# Reading a minibinder's interface with a Bdellovibrio protein

The starting design is a 64-residue minibinder that lays two helices against a mostly helical surface of its target, a cyclic nucleotide-binding domain-containing protein from an unclassified Bdellovibrio (possibly just one domain of it).

Target: MSALEQLHKQEYKAGEFIFFQGDVEKHFYIIETGTVKICTMDRAGKEVEINRIADGESFGEFALLDNAPRSASAKCVTDVVVVRVSEDGFQELLNDLPVWANCMLKSFVGRLKKIMDEQKDQQV

Starting design: MKKKSEEIKELRKEMEEVLEIVEEILEEREEKGEEDDDEEYKVLEALRKILKILIRFAKKLEKN

On binder helix 1, L11 and M15 cover target F108 and L112, while E14 forms a salt bridge with target R111. Helix 2 runs from target P98 past L105 to F62 and M116, touching mainly through nonpolar side chains.

Every structure here is modeled, and every verdict on binding is a prediction computed from that model, not a measurement. Mutations are always in the binder and are made on the template, the best design so far.

## 1. L11->E and R56->Y

How does the starting design respond to this pair?

Result: It becomes a poorer predicted binder, so the template stays. L11 normally rests on target F108, R111 and L112, while R56 only grazes target E57 and S58. The mutant cannot be placed reliably, so its contacts are unknown. A charge in leucine's largely oily site is the likelier culprit.

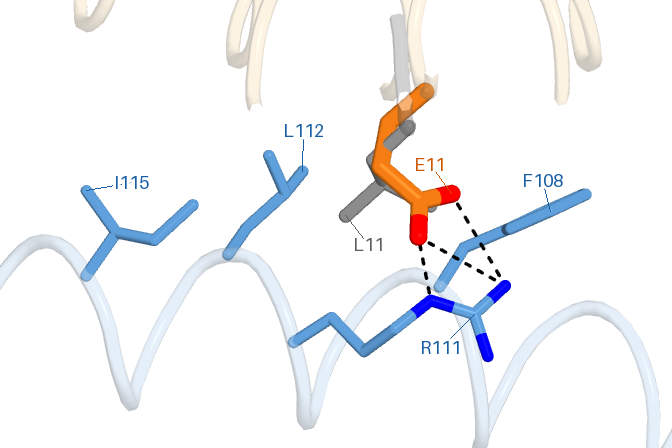
L11->E near target F108, R111 and L112, with the old side chain gray, the new one orange and target residues blue. Each close-up shows one of several predicted models, with close polar atoms joined by dashes; the text goes by what most predictions agree on, which may be fewer bonds.

## 2. I8->V, L47->M and L61->M

What do three swaps among nonpolar residues do?

Result: The design is a comparable predicted binder and is not kept. V8 still meets target I115. M47 keeps target W100 but trades M104 and L105 for A101. M61 keeps target M116 and adds I115, losing the backbone hydrogen bond to Q119. These sites appear to tolerate some nonpolar reshaping.

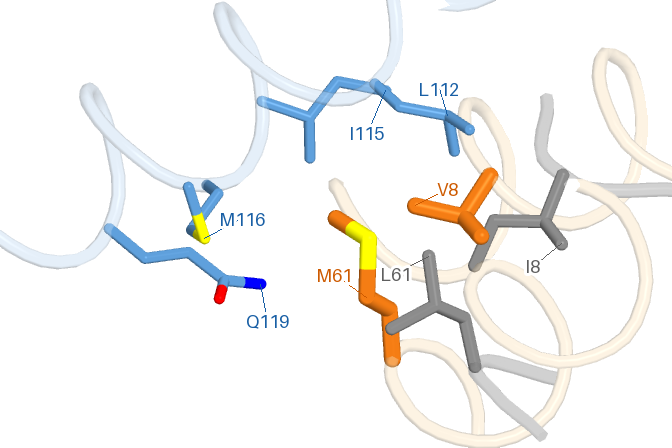
L61->M and I8->V beside target I115, M116 and Q119.

## 3. K42->R and L61->I

Does exchanging these residues for close relatives matter?

Result: Predicted binding hardly moves, and the template stands. Neither lysine nor arginine at 42 engages the target steadily. I61 merely brushes target M116 and Q119, where leucine packs and makes a backbone hydrogen bond, so those interactions seem dispensable here.

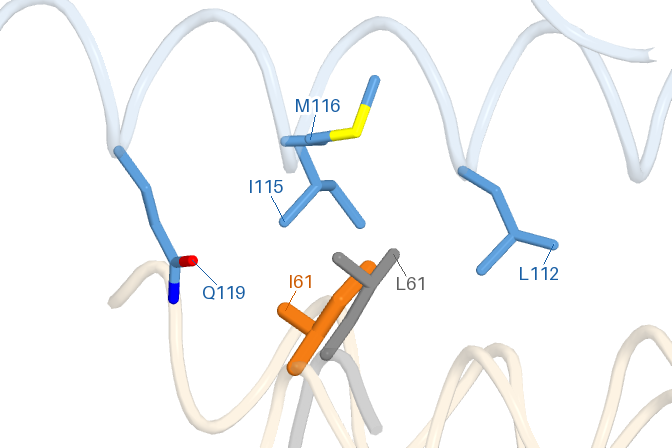
L61->I among target L112, I115, M116 and Q119.

## 4. V43->T and K49->F

What follows from a hydroxyl at 43 and a ring at 49?

Result: A better predicted binder emerges and becomes the template. K49 has no lasting target contact, but F49 settles against target L7, I30 and L93. T43 holds target P98 while losing L97. Covering a fresh hydrophobic patch probably explains the gain, though neither mutation is tested alone.

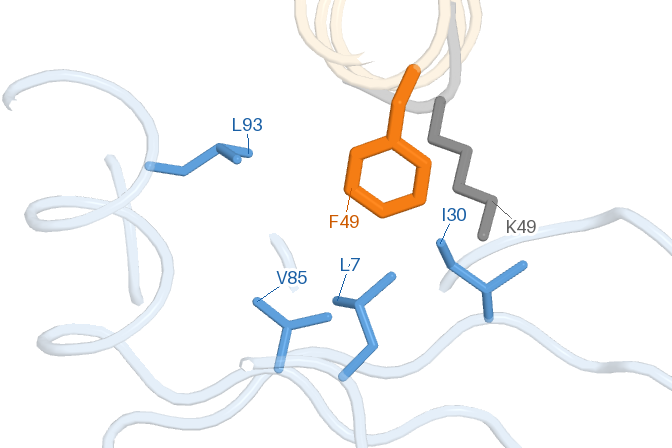
K49->F with target L7, I30, V85 and L93.

## 5. E7->Y, L47->D and L54->F

How does the template take two rings and an acid?

Result: This is a far poorer predicted binder and is discarded. No trustworthy arrangement of the complex appears. In the template, E7 lies on target I115, L47 on target W100, A101 and L105, and L54 on target V109 and L112. Burying aspartate is usually costly, and F54 may crowd its site, but the causes cannot be separated.

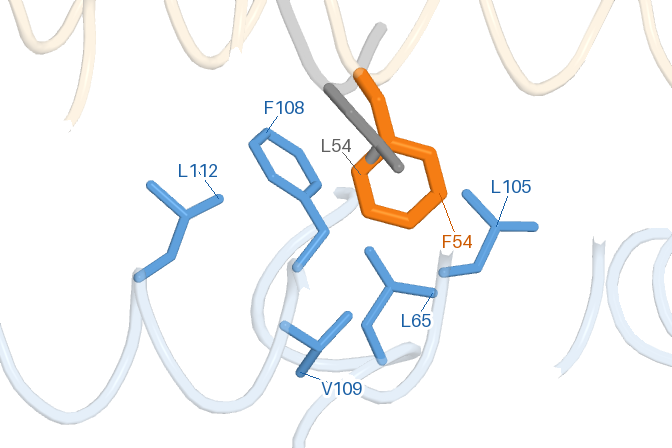
L54->F near target L105, V109 and L112.

## 6. I8->T and L11->K

What happens with a polar and a basic residue on helix 1?

Result: The template remains, as the design is a much poorer predicted binder. T8 scarcely reaches target I115, which isoleucine covers. K11 loses target F108 and L112, keeping only the similarly charged R111. With design 1, this suggests that position 11 suits neither charge.

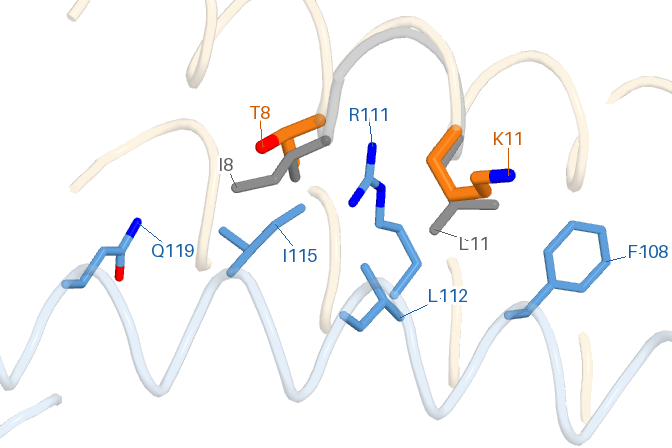
L11->K and I8->T facing target F108, R111, L112 and I115.

## 7. K4->W, I8->L and F57->I

What comes of adding a ring at 4, removing one at 57 and using leucine at 8?

Result: The design is a better predicted binder, and all three mutations carry forward. W4 gives up lysine's salt bridge to target E118 but spreads over I115, E118, Q119 and Q122, hydrogen bonding to the last. L8 stays on target I115. I57 loses target M116 while keeping E61, F62, L65 and L112, and binder K60 and L61 now reach target F62. Broader coverage and a closer fit may both contribute.

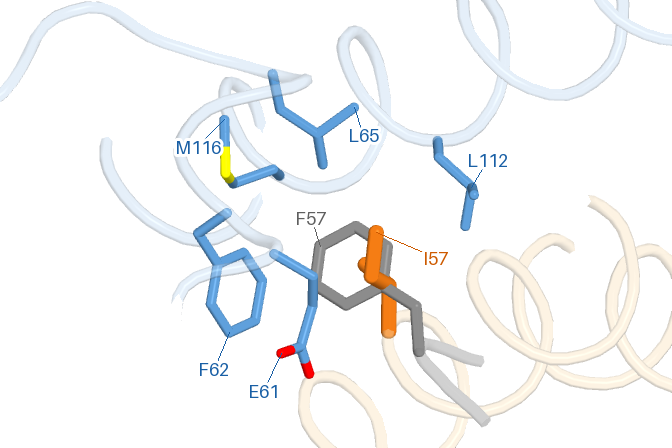
F57->I among target E61, F62, L65, L112 and M116.

## 8. T43->Q, A46->T and L54->V

How does resizing three side chains on helix 2 play out?

Result: The outcome is a better predicted binder, adopted as the template. Q43 keeps target P98 and adds a hydrogen bond to the backbone of D96. T46 packs against target L93 and L97, where alanine only skims L97. These additions plausibly outweigh V54's looser contact with target V109 and L112.

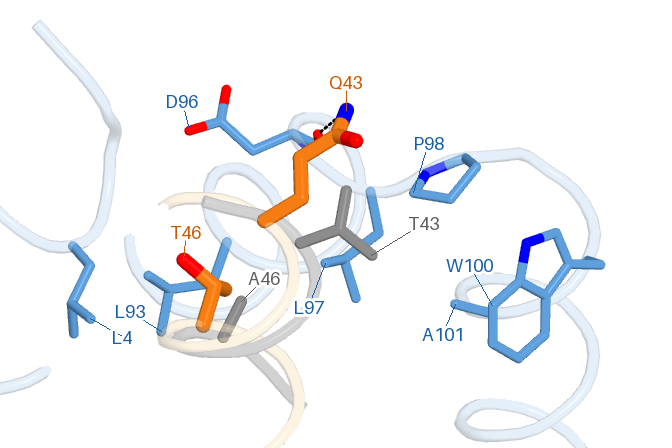
T43->Q and A46->T alongside target L93, D96, L97 and P98.

## 9. L8->E, K42->Y and K60->N

What is the effect of adding an acid and replacing two lysines?

Result: These mutations make a far poorer predicted binder and are dropped. E8 still touches target I115 but brings negative charge near E118. Y42 forfeits the salt bridge that the template's K42 makes with target E5. N60 hydrogen bonds to target E61, losing lysine's salt bridge and its contacts with S58 and F62. Each change plausibly weakens the electrostatic match to this acidic rim.

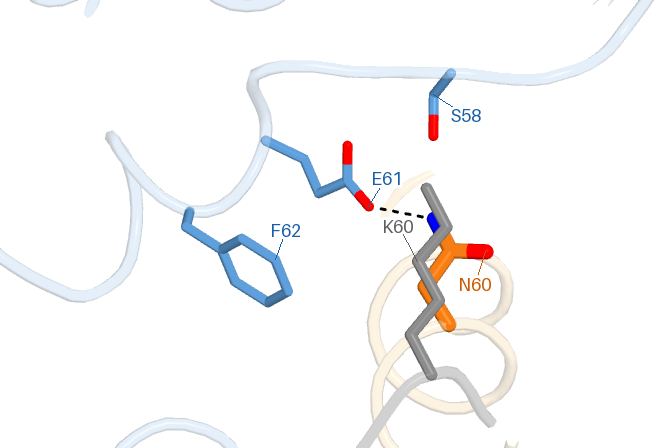
K60->N next to target S58, E61 and F62.

## 10. K42->Y, E45->D and R56->D

How does tyrosine at 42 fare alongside two aspartates?

Result: The design is a poorer predicted binder, leaving the template in place. Y42 lies on target M1, S2 and D96, hydrogen bonding to D96, but the E5 salt bridge is gone. D45 loses a faint touch on target L4. D56 replaces a hydrogen bond to target S58 with a like charge near E61. Charge mismatch may again be responsible.

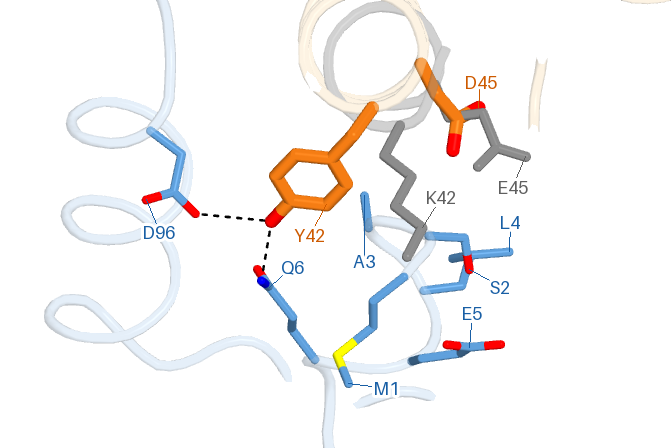
K42->Y and E45->D near target M1, S2, E5 and D96.

## 11. E45->F, F49->L and I50->V

What if the ring sits at 45, with smaller residues at 49 and 50?

Result: A poorer predicted binder results, and it is set aside. F45 finds no steady partner. Of F49's contacts with target L4, L7, I30 and L93, leucine retains only I30. V50 keeps target F90 and L105 but loses L93. The patch is probably underfilled.

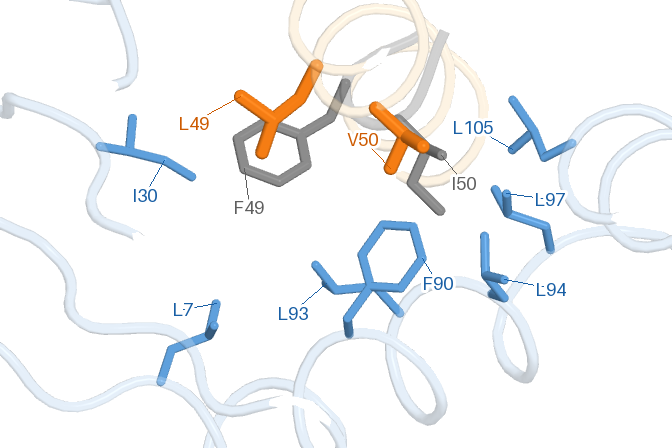
I50->V and F49->L against target L7, I30, F90 and L93.

## 12. W4->Y, K42->Q and L47->V

How do a smaller ring, an amide and a shorter nonpolar residue perform?

Result: Together they give a poorer predicted binder, so none is kept. Y4 loses target Q119 and the hydrogen bond to Q122. Q42 cannot form the salt bridge to target E5. V47 reaches target L97 but no longer A101 or L105. Any of these losses could matter.

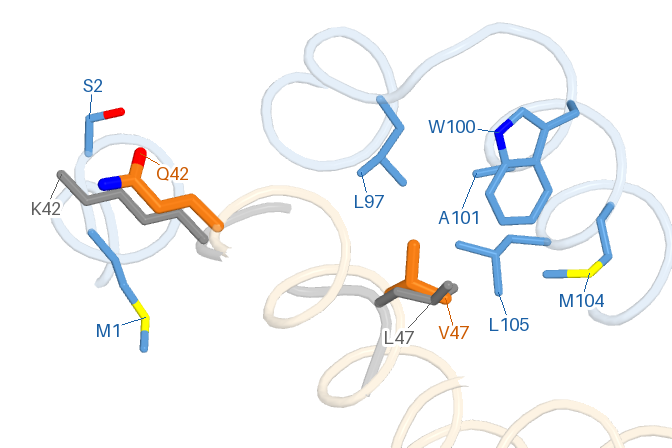
L47->V and K42->Q with target M1, S2, L97, A101 and L105.

## 13. L51->F and R56->H

What do rings at these two positions do?

Result: The template holds, since this is a poorer predicted binder. F51 adds target M104 to leucine's partners, L105 and F108, while H56 loses the hydrogen bond to target S58. That loss or an awkward fit of F51 could be the cause; extra contact alone does not ensure improvement.

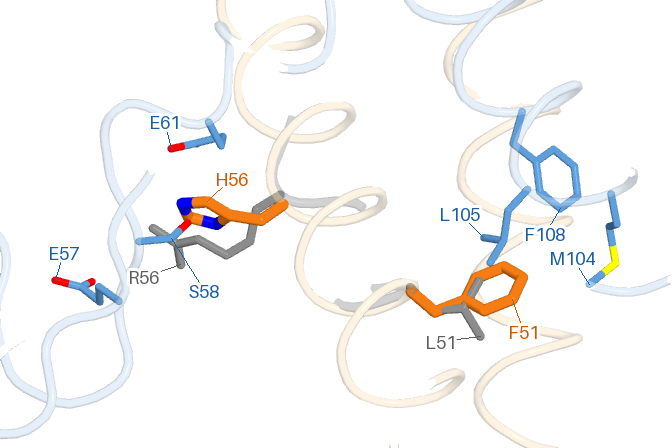
L51->F and R56->H near target S58, M104, L105 and F108.

## 14. E7->K, I50->V and V54->I

What does a charge reversal do alongside swaps between valine and isoleucine?

Result: The design is an equally good predicted binder, or nearly so, and the template is unchanged. K7 turns a like-charge pairing with target E118 into a salt bridge, and I54 sits more firmly on target V109 and L112. The contacts do not explain why this brings no gain. V50 keeps isoleucine's partners here, which points suspicion in design 11 toward F49->L.

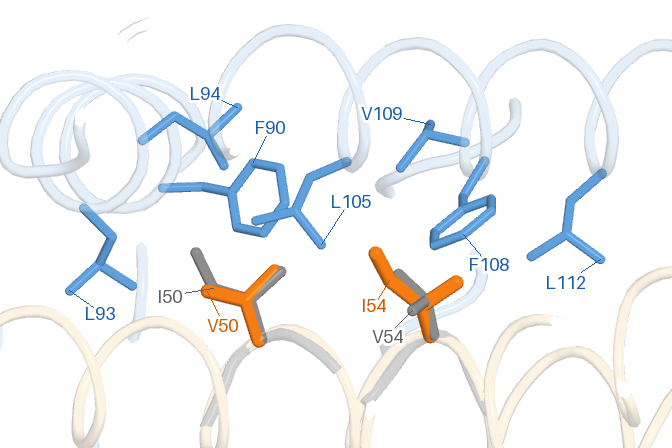
I50->V and V54->I among target F90, L93, L105, V109 and L112.

## 15. Q43->I, E45->L and L47->Y

How do two nonpolar residues and a tyrosine suit the start of helix 2?

Result: They yield a poorer predicted binder and go no further. I43 stays on target P98 but cannot hydrogen bond to the D96 backbone. L45, like glutamate, only grazes target L4, and Y47 meets the same residues as leucine. The missing bond is a plausible cause.

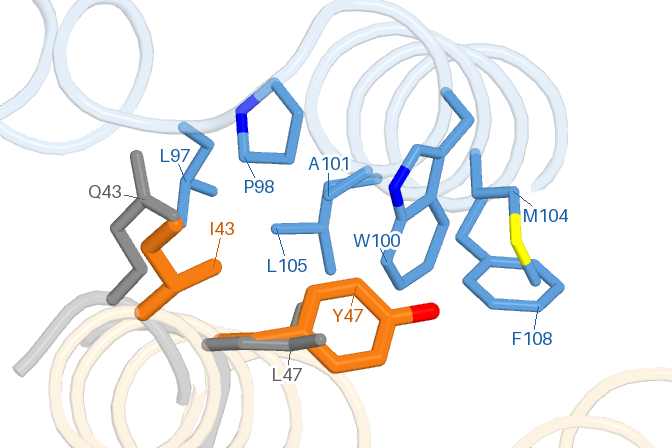
L47->Y and Q43->I beside target L97, P98, A101 and L105.

## 16. Q43->L and F49->I

What happens with aliphatic side chains at both positions?

Result: This design is a poorer predicted binder and does not replace the template. L43 adds target L97 but loses the D96 hydrogen bond. I49 retains only target L4, leaving L7, I30 and L93 behind. Both losses echo earlier designs, though their shares are unknown.

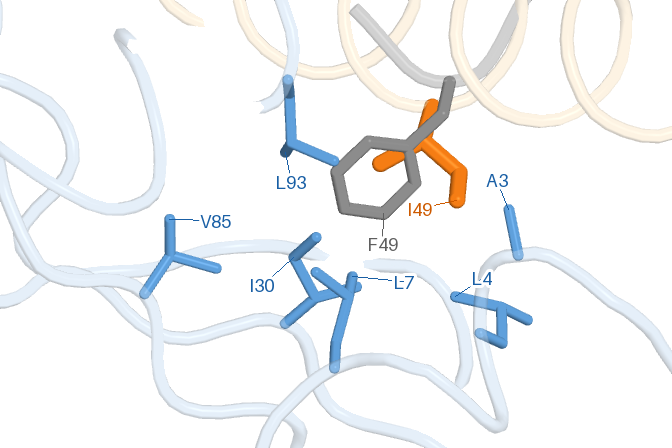
F49->I with target L4, L7, I30 and L93.

## What this target wants

Design 8 is the best overall, a far better predicted binder than the start, with a confidently modeled interface. It carries K4->W, I8->L, V43->Q, A46->T, K49->F, L54->V and F57->I.

Final design: MKKWSEELKELRKEMEEVLEIVEEILEEREEKGEEDDDEEYKQLETLRFILKIVIRIAKKLEKN

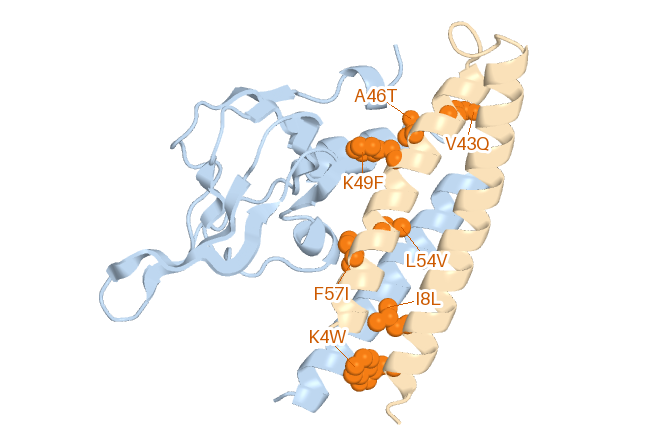
The whole final complex, with the target pale blue, the binder pale orange and side chains that differ from the start as orange spheres.

Because mutations come in groups, single-position preferences are inferences. The predictions favor a nonpolar core, with binder L8 and L11 on target F108, L112 and I115, and medium-sized aliphatic residues at binder 47, 50, 51 and 57 along the surface from target L97 to F62. Binder 54 and 61 tolerate some aliphatic variation. Phenylalanine at binder 49 suits the patch around target L7, I30 and L93, with T46 beside it.

At the rim, the predictions favor binder W4 against target Q119 and Q122, Q43 bonding to the target D96 backbone, R56 bonding to target S58, and K42 and K60 pairing with target E5 and E61. They disfavor designs with polar or charged residues at binder 8 and 11, aspartate at 47 or 56, rings at 47, 51 or 54, or aliphatic replacements for Q43 and F49.